Scientist: Our starting design is a nanobody against an AraC family transcriptional regulator from Mesorhizobium.

The target sequence is: MRGFLTSGEDDDQETVQRWEPVEDLPQAACQVWRLRSDNQFELTVEGNFFIGTSERTLKIDFHRVLAISAHDDMLGLAHVRDGGSIPLIDPGTQVTYRWPILRVENSHWLRSIPGPTDDCSHFLLLSLECTVEVIAREAIAAWI

The starting nanobody is: EVQLVESGGGLVQAGGSLRLSCVASGITIENNLTAWYRQPPGNERDWVATIYKTKTRYADSVKGRFTVSRDNAKNTLYLQMNSLEPEDTATYYCWDFRWEIWGQGTLVTVSS

Predicted structure:
Amino acid sequence: MRGFLTSGEDDDQETVQRWEPVEDLPQAACQVWRLRSDNQFELTVEGNFFIGTSERTLKIDFHRVLAISAHDDMLGLAHVRDGGSIPLIDPGTQVTYRWPILRVENSHWLRSIPGPTDDCSHFLLLSLECTVEVIAREAIAAWI
Amino acid sequence: EVQLVESGGGLVQAGGSLRLSCVASGITIENNLTAWYRQPPGNERDWVATIYKTKTRYADSVKGRFTVSRDNAKNTLYLQMNSLEPEDTATYYCWDFRWEIWGQGTLVTVSS
Repeated sequence: MRGFLTSGEDDDQETVQRWEPVEDLPQAACQVWRLRSDNQFELTVEGNFFIGTSERTLKIDFHRVLAISAHDDMLGLAHVRDGGSIPLIDPGTQVTYRWPILRVENSHWLRSIPGPTDDCSHFLLLSLECTVEVIAREAIAAWI
Repeated sequence: EVQLVESGGGLVQAGGSLRLSCVASGITIENNLTAWYRQPPGNERDWVATIYKTKTRYADSVKGRFTVSRDNAKNTLYLQMNSLEPEDTATYYCWDFRWEIWGQGTLVTVSS
């Protein structure tokens, strides 16, 4: 259960960090993530990004997947994590997430998974239409 | 070239109604997330309502009183405000997610 894990003194707070799985990832919003999985250990997601006046698709292949969570995030403004708002990446507005590809540090969800998870990461993928979270050991991304 | 222009603000008595408009140019709002915010005098800008495709969301303080809608043919976002209260007094702004642009705002004053 989130919020009950202890990682030490008072510093048991989840934080988010930018994840840059491709070189020179521009600040850009993602409209939607589409998910495809052939089995429970593999997940491919494709995100439709707004880049200037164009759109491009980023494909992320997750390997050795331990957990997947997807939420209907009808409007990105209303997605709430840890009793608040989506983490601010861009000062001046709570509704902007022009870096929709994130990692969660001190992840309570990851800590709740039984067994050895030292080589796992908790990935957080935001978009206008959904939020996808993945716990996996490997992730490889490419523009397509 | 991308621009949002709000209108429809004014002075209204408590319990009254107003309809705000936000005309967009340089972008098509049909498949774009757009929102209304408000800034009460001397306070921070607060989220009011959001529309994306057919889905809408509202701040708790305005649920049941305000309705956001869109006219795709006119490329215009609307905020219908009913049962207005003095605490609804603010400058109302529309905002576009993709371009992160704001309109210049329209002032709504609700008198008791």

How does it sit?

Colleague: Every structure and binding outcome here is computed, and none is measured. In the binder's CDR2 loop, Tyr52 and Lys53 meet target Glu129, while Lys55 pairs with target Asp72. CDR3 lies against target Ala29, Phe50, Thr53 and Tyr97, and the binder's framework touches target Val95.

Scientist: The first step is F97E. Binder Phe97 rests against target Ala29, Tyr97 and Leu128, and its backbone hydrogen-bonds to target Arg98. Would this swap improve our hit?

Colleague: Yes, a predicted improvement, so it carries forward. Glu97 touches target Ala28 and hydrogen-bonds to target Tyr97 and the Ala29 backbone, which probably suit a carboxylate better than a phenyl ring. The pose also shifts, adding framework contacts with target His79 and Gln94 but breaking binder Glu100's salt bridge to target Arg98.

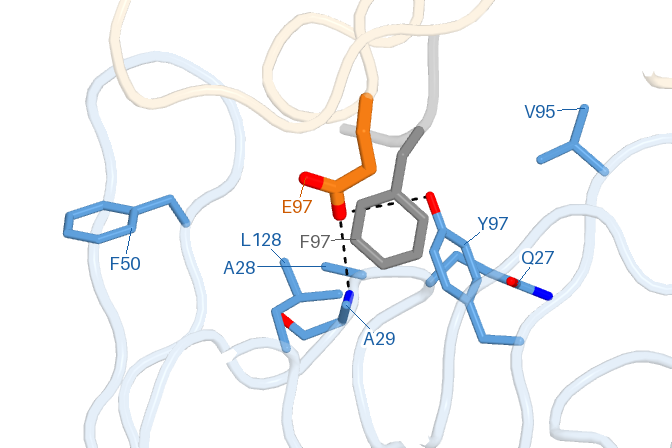
F97E near target Ala28, Ala29 and Tyr97, with the old side chain gray, the new one orange and target residues blue. Here and below, any dashes link polar atoms that lie close in one sampled model; a bond that most other predictions lack is treated as absent in the text.

Scientist: Binder Tyr52 touches target Gln31 and Leu128 and hydrogen-bonds to Glu129. Would you keep Y52R or drop it?

Colleague: Drop it; predicted binding suffers badly, and no reliable pose emerges. Arginine could in principle pair with the glutamate, but the ring's flat packing surface may matter more.

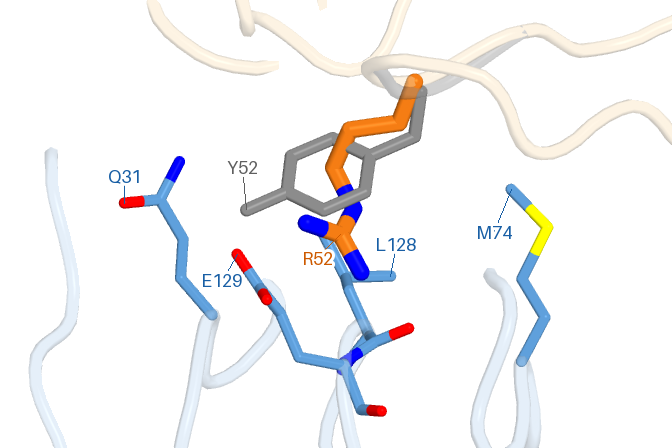
Y52R overlaid on the earlier pose, beside target Gln31, Leu128 and Glu129.

Scientist: Binder Leu33, in CDR1, contacts target His79 and Leu128. Does L33W lose affinity?

Colleague: Yes, much predicted affinity is lost. Tryptophan reaches target Leu77, Tyr97 and Leu128, but binder Tyr37 leaves target His79, and binder Asp46 loses its salt bridge to target Arg81. The extra bulk may unseat the neighbouring framework.

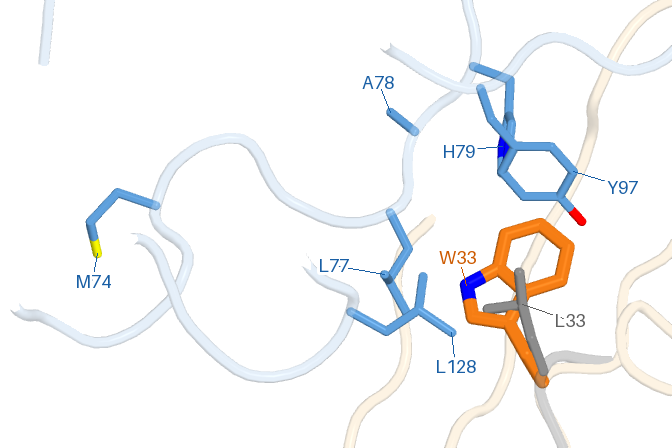
L33W among target Leu77, His79, Tyr97 and Leu128.

Scientist: E97A removes the binder glutamate bonded to target Ala29 and Tyr97. Would it bind weaker than the best design so far, or stronger?

Colleague: Weaker, by prediction. Alanine only grazes target Tyr97, the pose moves, and framework contacts with target His79 and Gln94 disappear. That suggests the glutamate's hydrogen bonds contribute something beyond simply replacing a bulky ring.

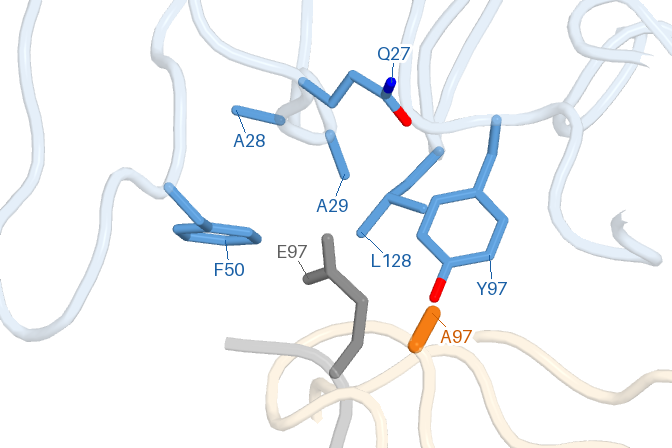
E97A beside target Ala28, Ala29 and Tyr97.

Scientist: Binder Glu100, in CDR3, just brushes target Gln27 and Ile51. Is E100K a favourable change?

Colleague: Yes, it is predicted to be favourable, and it joins F97E. Lys100 lies against target Ala28 and Ile51 and hydrogen-bonds to the Phe50 backbone. Lysine can donate to a backbone carbonyl, which glutamate cannot, and this apparently outweighs losing framework contacts with target His79 and Gln94.

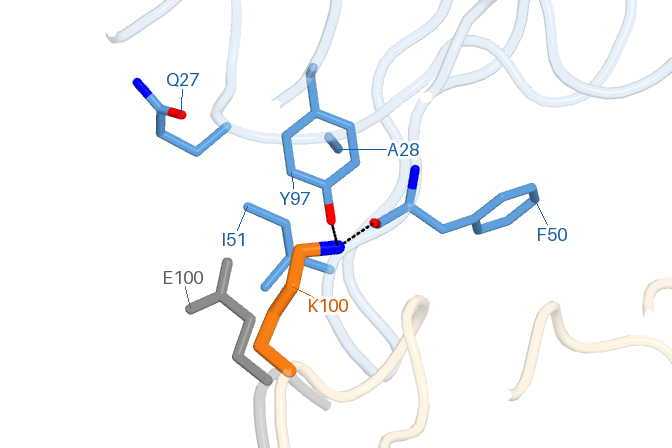
E100K near target Ala28, Phe50 and Ile51.

Scientist: Binder Arg98 lies against target Phe50 and Gly52, with two hydrogen bonds to that glycine's backbone. Is R98S likely to be harmful?

Colleague: Yes, it is predicted to be very harmful. Serine keeps only the bond between backbones, and a new bond from binder Tyr52 to target Gln31 doesn't compensate. Serine is probably too small and polar to cover target Phe50.

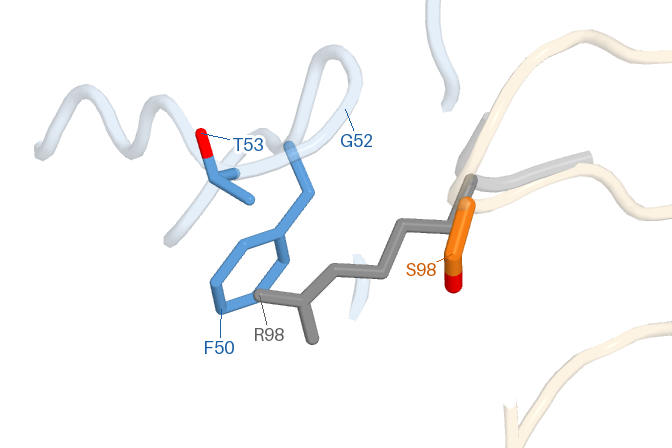
R98S beside target Phe50, Gly52 and Thr53.

Scientist: Binder Glu97 still bonds to target Ala29 and Tyr97. Would E97Y improve on the best design so far?

Colleague: No, a large predicted setback. The new ring touches target Tyr97 but makes neither hydrogen bond, and binder Lys100 loses its hold on target Ala28 and Phe50. A hydroxyl on a bulky ring seems a poor substitute for the carboxylate.

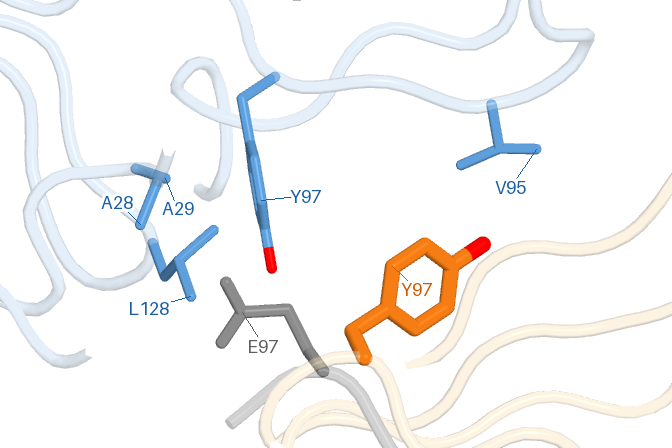
E97Y near target Ala28, Ala29 and Tyr97.

Scientist: R98V replaces the binder arginine lying on target Phe50 and Gly52. Keep it or drop it?

Colleague: Keep it; predicted binding improves, so it joins F97E and E100K. Valine gives up the side-chain hydrogen bond but still contacts both residues and preserves the bond between backbones. Compact nonpolar packing, which serine lacks, appears to matter more here than charge.

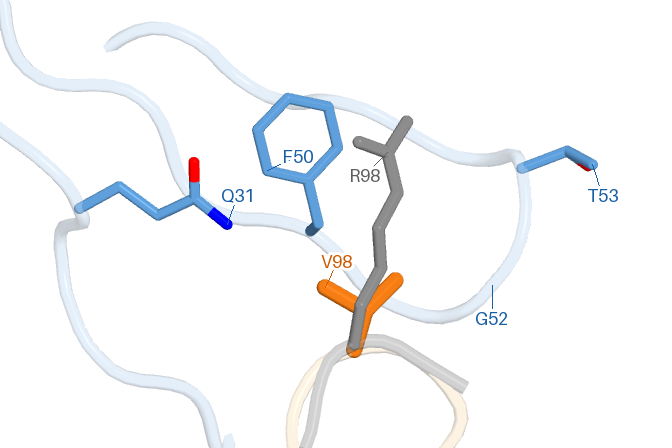
R98V beside target Phe50 and Gly52.

Scientist: Binder Lys53 rests against target Glu129 in a salt bridge. Does K53N lose affinity?

Colleague: Yes, predicted affinity falls sharply, with no trustworthy pose to inspect. Asparagine is shorter and neutral, so losing the charge pair is a plausible cause.

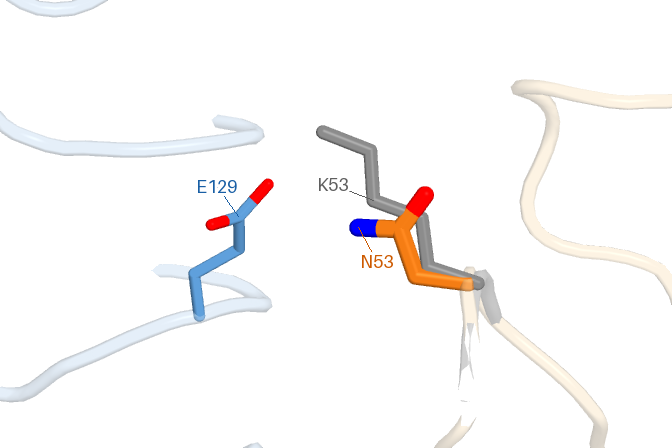
K53N overlaid on the earlier pose, beside target Glu129.

Scientist: Binder Val98 now covers target Phe50 and Gly52. Would V98Y bind weaker or stronger?

Colleague: Much weaker, the prediction says. Tyrosine touches target Phe50 but loses Gly52, including the backbone bond. Binder Trp99 also leaves that glycine, and binder Lys55 and Lys100 each lose a hydrogen bond, though Tyr52 gains one. The ring is probably too large for the loop to sit closely.

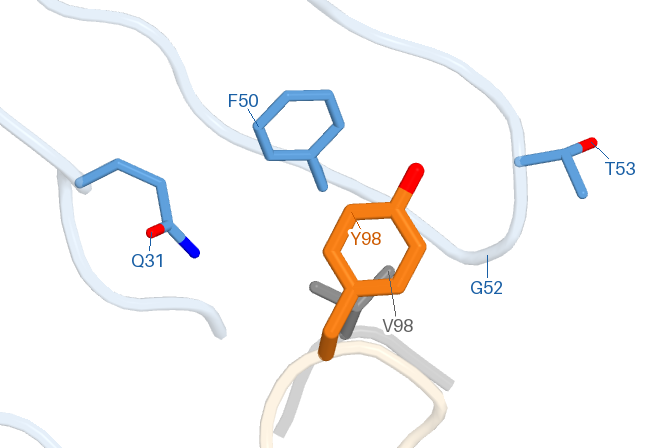
V98Y near target Gln31, Phe50 and Gly52.

Scientist: Binder Lys55 pairs with target Asp72, touches Met74 and bonds to the backbones of Asp73 and Glu129. Is K55Y favourable?

Colleague: No, it is computed to be strongly unfavourable. Of those contacts, tyrosine retains only target Met74, and binder Lys100 also loses its bond to target Phe50. A neutral ring presumably cannot replace an ammonium group serving three partners.

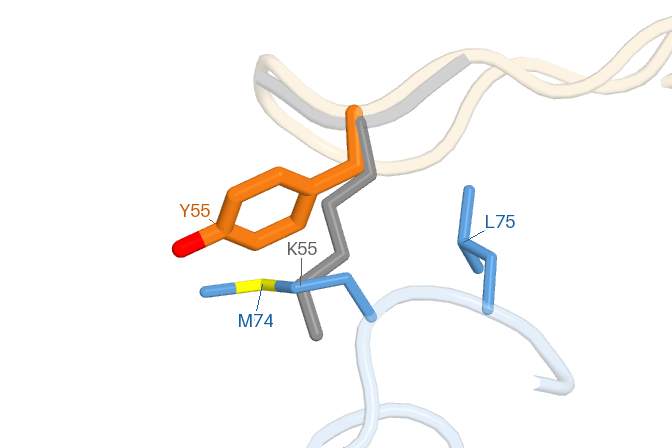
K55Y near target Met74 and Leu75, with the old binder overlaid on the new pose.

Scientist: V98A trims the binder valine that contacts target Phe50 and Gly52. Is that likely to be harmful?

Colleague: Yes, considerable harm is predicted. The backbone bond survives, but both packing contacts vanish. As with serine, that bond alone seems insufficient.

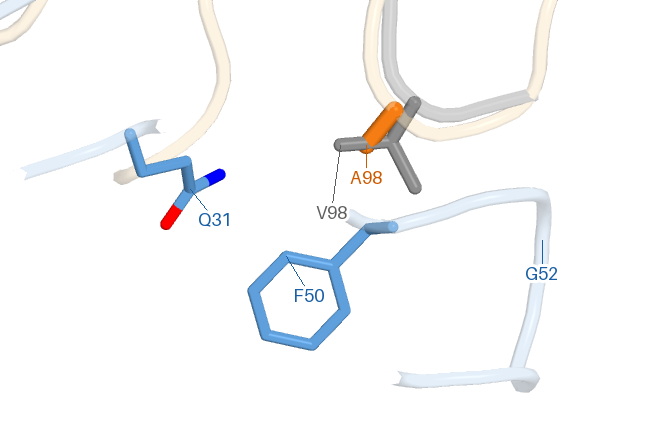
V98A beside target Phe50 and Gly52.

Scientist: K55R changes the binder lysine held by target Asp72 and the Asp73 and Glu129 backbones. Would it improve our hit?

Colleague: No, a predicted setback. Arginine keeps the salt bridge and the bond to target Glu129, but loses the Asp73 bond and trades Met74 for Leu75. Binder Lys53 also packs less against target Glu129. The charge is preserved, so the broader tip probably fits less well.

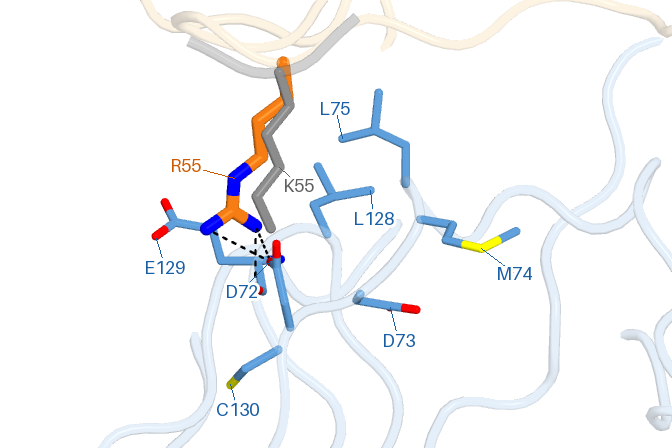
K55R among target Asp72, Asp73, Leu75 and Glu129.

Scientist: Binder Trp99, in CDR3, lies across target Gly52 and Thr53. Would you keep W99R?

Colleague: Drop it; modelled binding suffers greatly. Arginine contacts only target Thr53, while binder Val98 loses target Gly52 and binder Lys100 loses target Ala28 and Phe50. The broad indole may help seat this whole stretch of loop.

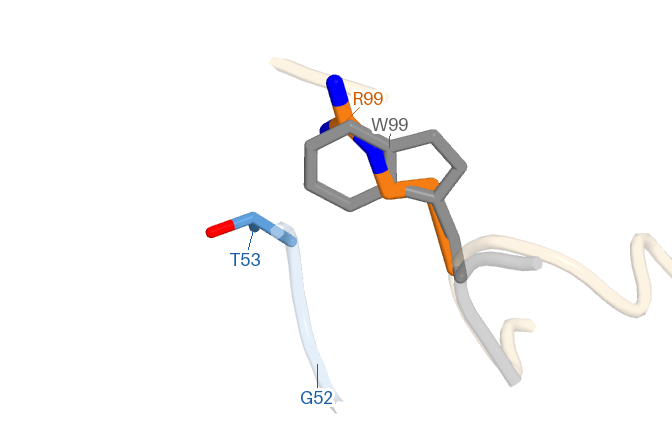
W99R beside target Gly52 and Thr53.

Scientist: K55G removes the binder side chain reaching target Asp72, Asp73, Met74 and Glu129. Does it lose affinity?

Colleague: Yes, a large loss is predicted, and the pose is too uncertain to read. Glycine offers none of lysine's side-chain interactions and may also loosen CDR2.

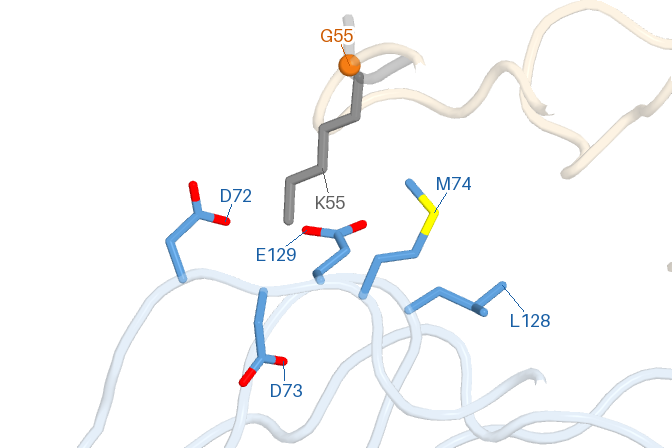
K55G overlaid on the earlier pose, near target Asp72, Asp73, Met74 and Glu129.

Scientist: Binder Lys100 touches target Ala28 and bonds to the Phe50 backbone. Would K100E bind weaker than the best design so far, or stronger?

Colleague: Far weaker, by prediction, with no dependable pose. Losing lysine's hydrogen bond probably contributes. Yet earlier designs dock with Glu100 when the binder also has Arg98, and the contacts don't explain that difference.

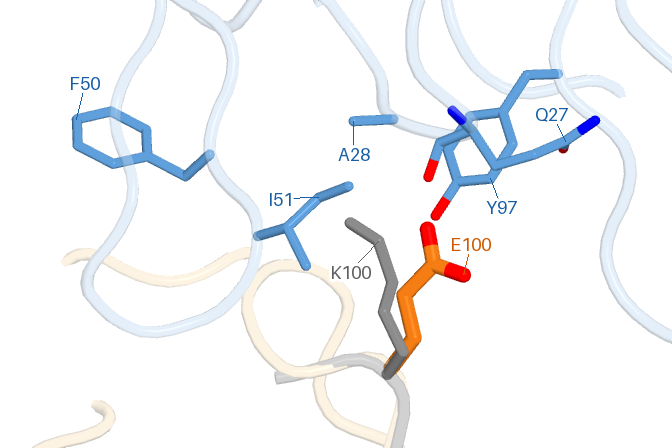
K100E overlaid on the earlier pose, near target Ala28, Phe50 and Ile51.

Scientist: Which design comes out best overall?

Colleague: The one carrying F97E, R98V and E100K, which has a confidently modelled interface and is predicted to bind far better than the start.

Its sequence is: EVQLVESGGGLVQAGGSLRLSCVASGITIENNLTAWYRQPPGNERDWVATIYKTKTRYADSVKGRFTVSRDNAKNTLYLQMNSLEPEDTATYYCWDEVWKIWGQGTLVTVSS

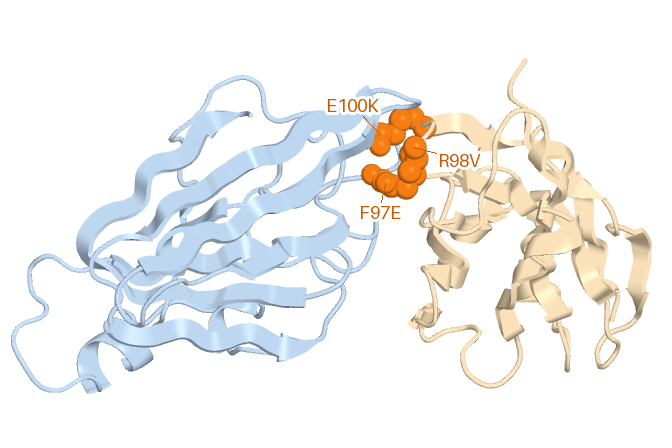
The final complex, with the target pale blue, the binder pale orange and the side chains changed by F97E, R98V and E100K as orange spheres.

Scientist: So what does this target want from a binder?

Colleague: The predictions favour two anchoring patches. In CDR2, they favour aromatic Tyr52 against target Leu128 and Glu129, with Lys53 and Lys55 pairing with target Glu129 and Asp72. Even arginine falls short at position 55.

In CDR3, they favour a carboxylate at 97 for target Tyr97 and the Ala29 backbone, and a compact, branched hydrophobic residue at 98 for target Phe50 and Gly52. Beside these belong a broad ring at 99, over target Gly52 and Thr53, and a lysine at 100 for the target's Phe50 backbone.

On the binder, they argue against bulky rings at 33, 55, 97 and 98, tiny side chains at 55, 97 and 98, arginine in place of the rings at 52 and 99, and giving up the positive charge at 53, 55 or 100.